# Designing a nanobody against a Sphingomonas PqqD family protein

The target is a PqqD family protein from Sphingomonas, or possibly one domain of it.

Target sequence: MEHVEASKLMVRRGAGLIEAEVDGEMVGLHIQNGTCYSFNSTAAAIWKLVEDEKTLAEICAVLSDDFEIEADECEADVRVLLDDLASDGLVVLSAA

Starting nanobody: QVQLQESGGGLVQAGGSLRLSCAASGTSFRLSPVGWYRQAPGKERELVAGISVSGSTNYADSVKGRFTISRDNAKNTVYLQMNSLKPEDTAVYYCAVENGIARLDDGEYDYWGQGTQVTVSS

Computed backbone of the complex, before any changes:
């Protein structure tokens, strides 16, 4: 997926995560694998954005505005984060 | 993997100033909150200053008005400007990055640097 263009990389939530907020932090329990997760502010923002399926380009547009970072630098950083989330099944990546 | 390197520590007289730097390599640094922590001998590590992804800052009460955290995304670097230093500020200073996701059963948490010594003589 690393070589897929940002406008063609689709991101959706994986199944099975029960999310909660504890002391202002997002946490989740993956019911199938039993793992608990703590999300930083960026990962939590992405999770909220992909309540509906989004492209990487759409995610980066929102994050770059919210966090005031350059869009092209945002894409590279977000890809790494999405790969980490996908490796645990928290999101699913597909080519359009 | 994010790798962090602190620099700028040293020996300084009370009332003096130092600027610490935390240079990062690897990915996702700009999308992560960063904190400066310190640990004096025989004490627990404590948060000194934090900076969010958007640039919002927070400080321990003991350093407010004297320390300033800042971030330079072009250089993947976070700074801690320390003014009006006191002997009580003597500690090893660490920068830390909040990981995007941490698995609580696996023990993966923040990334930490090796630390830089700050010594303030009276």
């Amino acid at each position: 997926m690393e070589h897929v263009e940002a406008s063609k990389l689709m991101v959706r939530r994986g199944a099975g995560l029960i999310e909660a907020e504890v002391d202002g932090e997002m946490v989740g329990l993956h019911i199938q694998n039993g793992t608990c997760y703590s999300f930083n502010s960026t990962a939590a923002a992405i999770w909220k954005l992909v309540e509906d399926e989004k492209t990487l380009a759409e995610i980066c547009a929102v994050l770059s505005d919210d966090f005031e970072i350059e869009a092209d630098e945002c894409e590279a950083d977000v890809r790494v984060l999405l790969d980490d989330l996908a490796s645990d099944g928290l999101v699913v990546l597909s080519a359009a | 993997q994010v790798q962090l390197q602190e620099s700028g520590g040293g020996l300084v007289q009370a009332g003096g100033s130092l600027r610490l730097s935390c240079a990062a390599s690897g990915t996702s640094f700009r999308l992560s909150p960063v904190g400066w922590y310190r640990q004096a001998p025989g004490k627990e590590r404590e948060l000194v200053a934090g900076i969010s992804v958007s640039g919002s800052t927070n400080y321990a009460d003991s350093v407010k008005g004297r320390f300033t955290i800042s971030r330079d995304n072009a250089k993947n670097t976070v700074y801690l400007q320390m003014n009006s230093l006191k002997p009580e500020d003597t500690a090893v200073y660490y920068c830390a990055v909040e990981n995007g996701i941490a698995r609580l059963d696996d023990g993966e948490y923040d990334y930490w640097g090796q630390g830089t010594q700050v010594t303030v003589s009276s």

The site includes a strand running from Gly34 to Phe39, the adjoining Asn40, and helices carrying Thr42, Phe67 and several acidic residues. Numbering is sequential along each chain, not by an antibody scheme.

All structures and binding effects here are computed, and only experiments could confirm them. Each design is made from the baseline, the best design so far, and compared with it. Substitutions are always in the binder.

## The binding loops and their contacts

Problem. Evaluate Arg30Asn: better binder, worse binder, or equivalent?

Solution. A worse binder, by prediction. In CDR1, Arg30 forms salt bridges with the target's Glu73 and Asp77. Asparagine is shorter and neutral, which probably explains why the variant has no reliable pose.

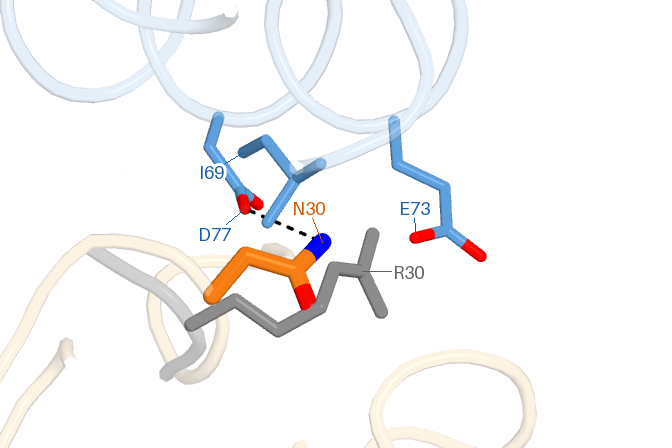
Arg30Asn near target Ile69, Glu73 and Asp77, with the old side chain gray, the new one orange and target residues blue. In every panel, a dashed line is a polar contact in that particular model; a bond that most other predictions lack is treated as absent in the text.

Problem. Can I order Thr27Ser + Arg30Gln + Leu104Phe without worrying about losing binding?

Solution. No, predicted binding drops. Thr27 only grazes target Asp77 and Val80, while Leu104 in CDR3 rests on target Cys36 and pairs with its backbone. No dependable pose emerges. Losing the charge at position 30 is again a suspect, but the substitutions cannot be separated.

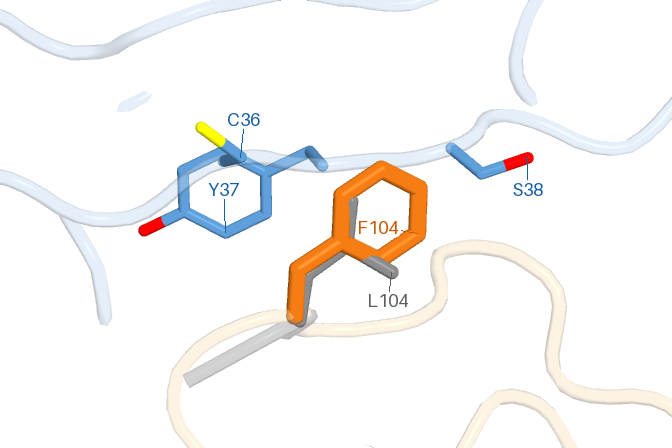
Leu104Phe beside target Cys36, Tyr37 and Ser38.

Problem. Does the Ala102Tyr variant bind the target more tightly than the baseline?

Solution. No, modelled binding is weaker. Ala102 in CDR3 hydrogen-bonds to target Ser38, backbone to backbone. The variant's placement is uncertain; a bulky ring may disturb this close pairing.

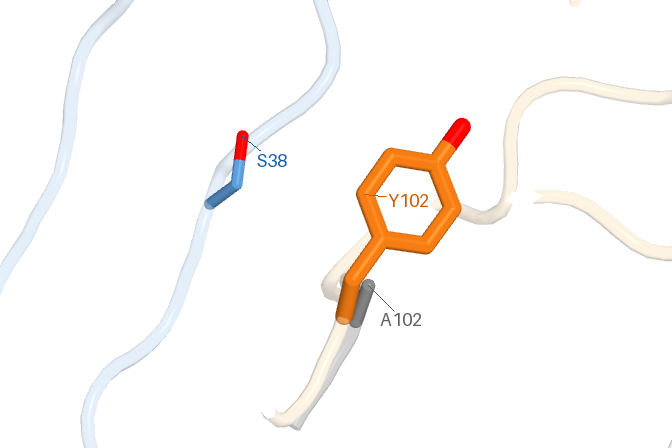
Ala102Tyr beside target Ser38.

Problem. What verdict would you give Pro33Leu for binding the target?

Solution. Unfavourable; predicted binding goes down. Pro33 in CDR1 sits against target Asn40, and with leucine no convincing pose is found. Proline's rigidity may help shape this version of the loop.

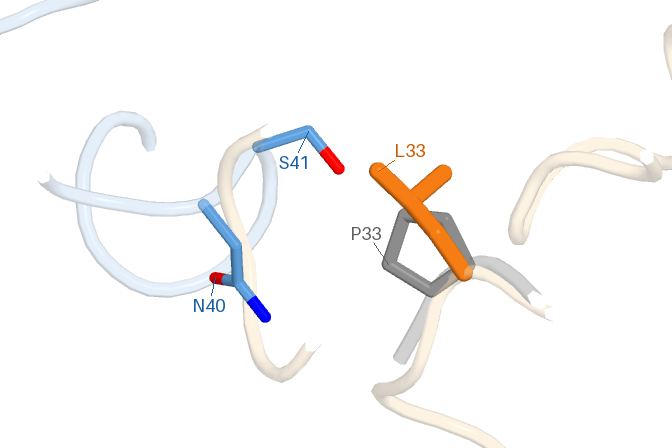
Pro33Leu, laid onto the earlier design's pose, near target Asn40 and Ser41.

Problem. Evaluate Val53Leu: better, worse, or equivalent?

Solution. Worse, as computed. Val53 in CDR2 makes a hydrophobic contact with target Phe67. Leucine is also nonpolar yet gives no trustworthy pose, suggesting that shape matters here. The starting design remains the baseline.

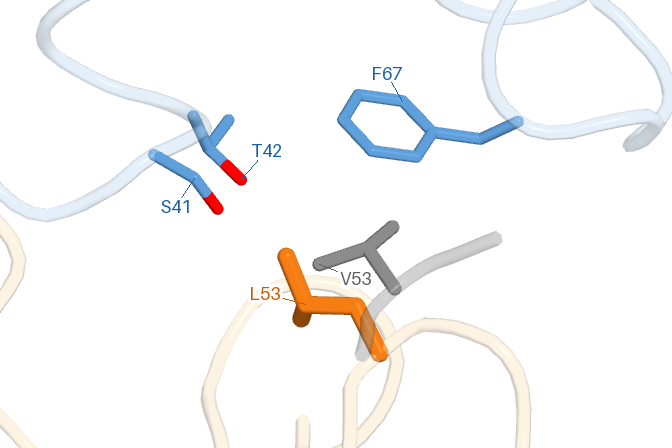
Val53Leu near target Ser41, Thr42 and Phe67.

Problem. Can I order Ile101Leu without risking binding?

Solution. Yes, predicted binding improves. Ile101 in CDR3 nestles among the target's Tyr37, Phe39, Leu85 and Leu90. Leucine keeps these contacts and reaches target Asp84, whose backbone also gains a hydrogen bond from binder Arg103. Moving the branch point outward may suit this hydrophobic patch. This design becomes the baseline.

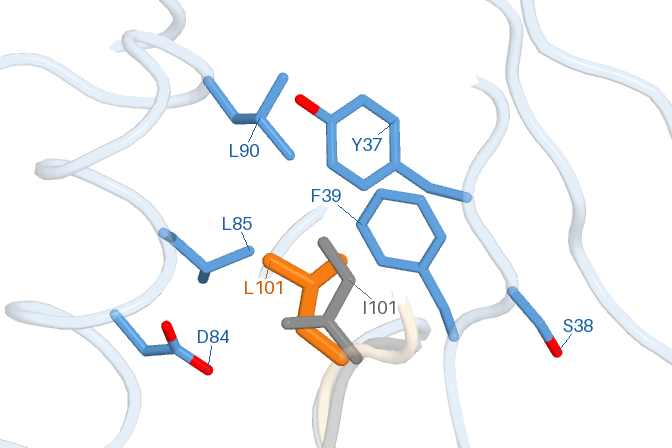
Ile101Leu among target Tyr37, Phe39, Asp84, Leu85 and Leu90.

## The target's helices and strand edge

Problem. Does the Leu31Tyr variant bind more tightly than the baseline?

Solution. No, predicted binding is far weaker. Leu31 in CDR1 lies against target Thr42, Phe67, Asp77 and Val78, with a backbone hydrogen bond to Thr42. Tyrosine yields no reliable pose, perhaps because the loop as it stands cannot accommodate the ring.

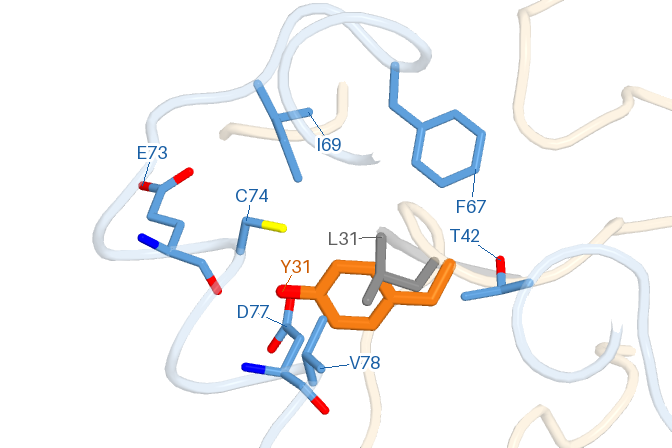
Leu31Tyr, laid onto the earlier design's pose, near target Thr42, Phe67, Asp77 and Val78.

Problem. What verdict would you give Asp105Thr?

Solution. Favourable; modelled binding goes up. Asp105 in CDR3 merely brushes target Gly34, Thr35 and Cys36. Threonine settles against Cys36 and hydrogen-bonds to its backbone. A small, neutral side chain that can donate a hydrogen bond seems to suit the strand edge, and it is carried forward.

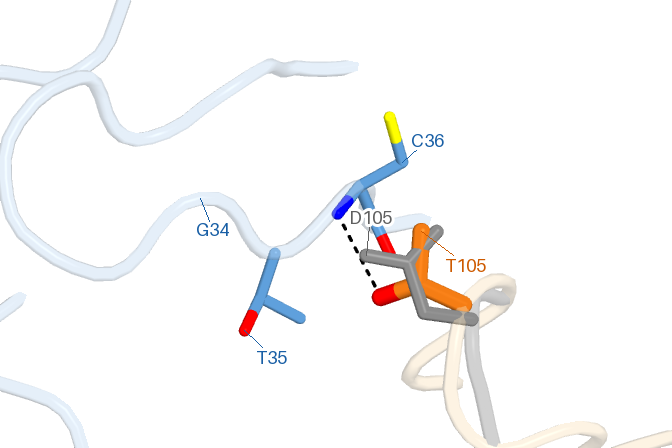
Asp105Thr beside target Gly34, Thr35 and Cys36.

Problem. Evaluate Ser28Arg + Leu31Tyr + Gly100Leu: better, worse, or equivalent?

Solution. A better binder, by prediction, and the new baseline. In CDR1, Arg28 replaces serine's hydrogen bond to target Asp77 with salt bridges to Glu73 and Asp77, while binder Arg30 trades Asp77 for Glu73. Tyr31 leaves target Val78 but adds hydrogen bonds to Asp77 and Asn40. In CDR3, Leu100 keeps glycine's backbone pairing with Asn40 and adds packing against target Thr42 and Ala43.

Binder Ser32 also bonds to Asn40, though Leu101 loses target Leu90. No single substitution can take the credit, but tyrosine's poor showing alone suggests that it depends on its surroundings.

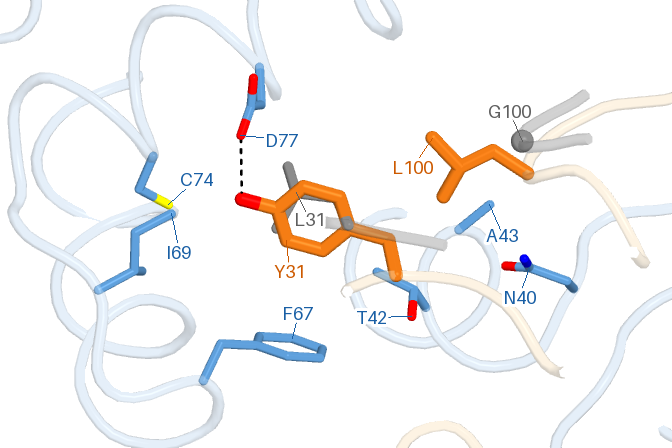
Leu31Tyr and Gly100Leu near target Asn40, Thr42, Ala43, Phe67 and Asp77.

Problem. Can I order Tyr31His + Val53Thr + Leu101Pro without worrying about binding?

Solution. No, predicted binding falls sharply, leaving no credible pose. Tyr31 and Val53 both contact target Phe67, and their replacements are more polar. Proline removes the leucine that lies on target Tyr37 and Phe39, and constrains CDR3. Any of these could be responsible.

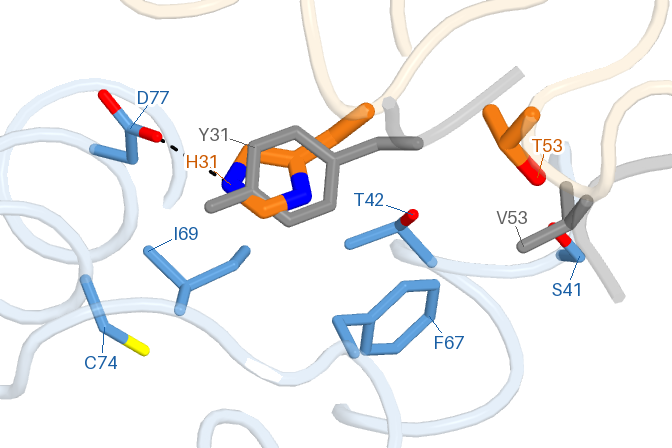
Tyr31His and Val53Thr near target Thr42, Phe67 and Asp77.

Problem. Does the Arg103Tyr variant bind more tightly than the baseline?

Solution. No, computed binding is much weaker, and the pose is unresolved. Arg103 in CDR3 stretches across target Thr35 and Tyr37 to form salt bridges with Asp84 and Asp88. Tyrosine could supply packing but not the charge, which is probably the crucial loss.

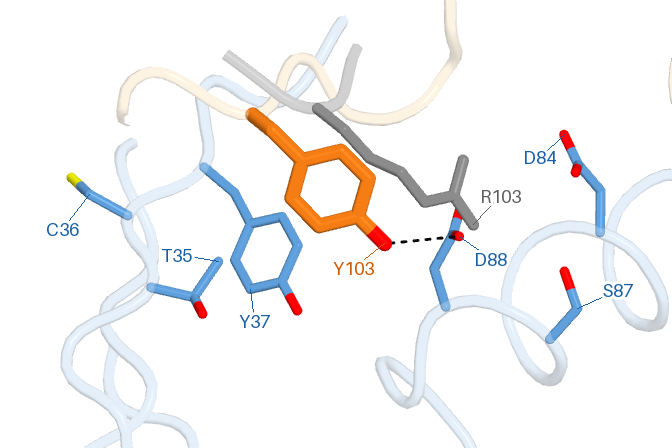
Arg103Tyr near target Thr35, Tyr37, Asp84 and Asp88.

## Around Asn40 and the acidic helix

Problem. What verdict would you give Pro33Ile + Asn99Ser + Leu100Met?

Solution. Neutral; predicted binding is about flat. Ile33 only skims target Asn40, as proline now does. Ser99 loses asparagine's hydrogen bond to Asn40, while Met100 keeps the backbone pairing and swaps target Thr42 and Ala43 for packing on Asn40 and Leu81.

The pose shifts: binder Arg28 leaves Glu73 and Asp77 for Asp84, and Arg30 gains target Asp83. Gains and losses may cancel, and the baseline stands.

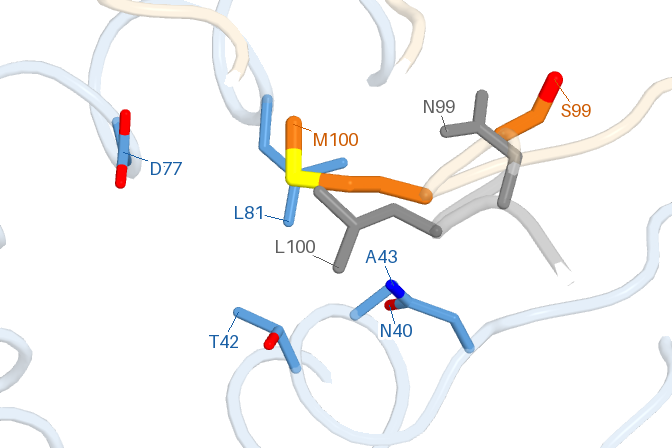
Leu100Met and Asn99Ser near target Asn40, Thr42, Ala43 and Leu81.

Problem. Evaluate Arg28His: better, worse, or equivalent?

Solution. Worse, in the model. Arginine's salt bridges to target Glu73 and Asp77 give way to histidine resting on Val80. Shorter and mostly uncharged, histidine appears a poor match for this acidic surface.

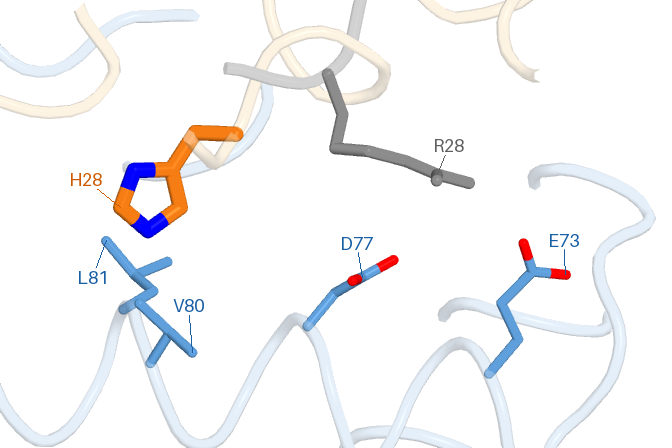
Arg28His near target Glu73, Asp77, Val80 and Leu81.

Problem. Can I order Glu98Asp without risking binding?

Solution. Yes, binding is expected to improve, and the substitution is kept. Both versions of this CDR3 residue make a backbone hydrogen bond to target Asn40 and sit near the like-charged Glu25. The contacts do not explain the gain.

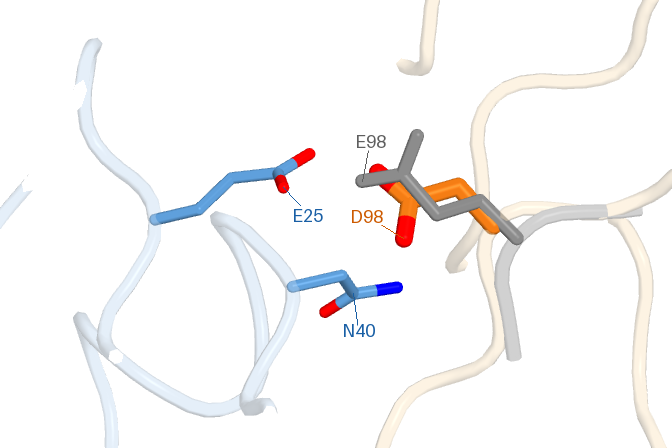
Glu98Asp near target Glu25 and Asn40.

Problem. Does the Tyr31Phe variant bind more tightly than the baseline?

Solution. No, predicted binding is far weaker, with no dependable pose. Phenylalanine keeps the ring that meets target Thr42 and Phe67 but lacks the hydroxyl. This suggests that a ring here needs its hydrogen bond to target Asp77, although the smaller leucine managed without one.

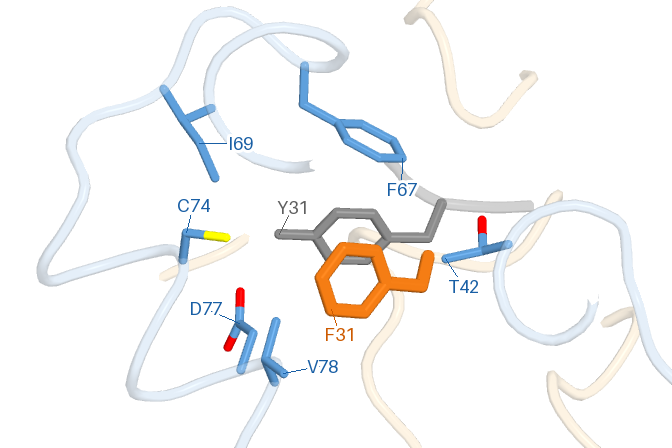
Tyr31Phe near target Thr42, Phe67 and Asp77.

Problem. What verdict would you give Arg30Ile?

Solution. Unfavourable; computed binding goes down. Arg30 now lies along target Phe67 and Ile69 and forms a salt bridge with Glu73. Isoleucine retains only Phe67. As with asparagine and glutamine, the missing reach and charge are the likely cost.

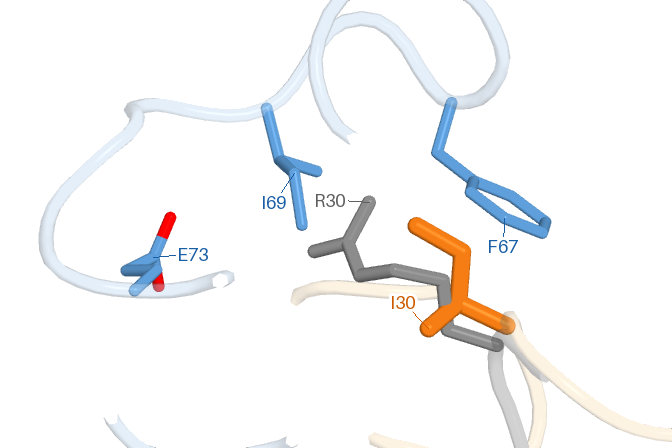
Arg30Ile near target Phe67, Ile69 and Glu73.

## What the target wants

The best design carries Ser28Arg + Leu31Tyr + Glu98Asp + Gly100Leu + Ile101Leu + Asp105Thr. It has a confidently modelled interface and is predicted to bind far better than the start.

Final sequence: QVQLQESGGGLVQAGGSLRLSCAASGTRFRYSPVGWYRQAPGKERELVAGISVSGSTNYADSVKGRFTISRDNAKNTVYLQMNSLKPEDTAVYYCAVDNLLARLTDGEYDYWGQGTQVTVSS

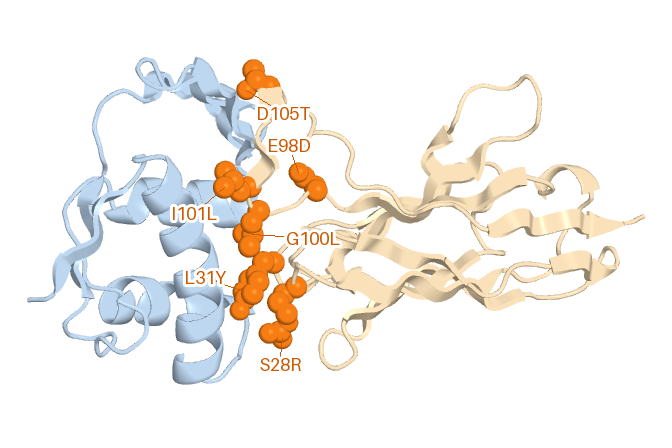
The final complex, with the target pale blue, the binder pale orange and side chains that differ from the start as orange spheres.

The predictions favor long, positive side chains facing the target's acids: arginine at binder positions 28 and 30 for Glu73 and Asp77, and at 103 for Asp84 and Asp88. They favor a CDR3 that pairs its backbone with target Cys36, Ser38 and Asn40, with aspartate at 98, a small residue at 102 and threonine at 105.

For packing, they favor binder Leu101 against target Tyr37, Phe39 and Leu85, and binder Val53 against Phe67. Tyrosine at 31 is favored only as tested alongside Arg28 and Leu100. The changes to avoid, by these predictions, are removing those arginines, enlarging positions 53 or 102, introducing Leu33 or Tyr31 alone, and stripping Tyr31 of its hydroxyl.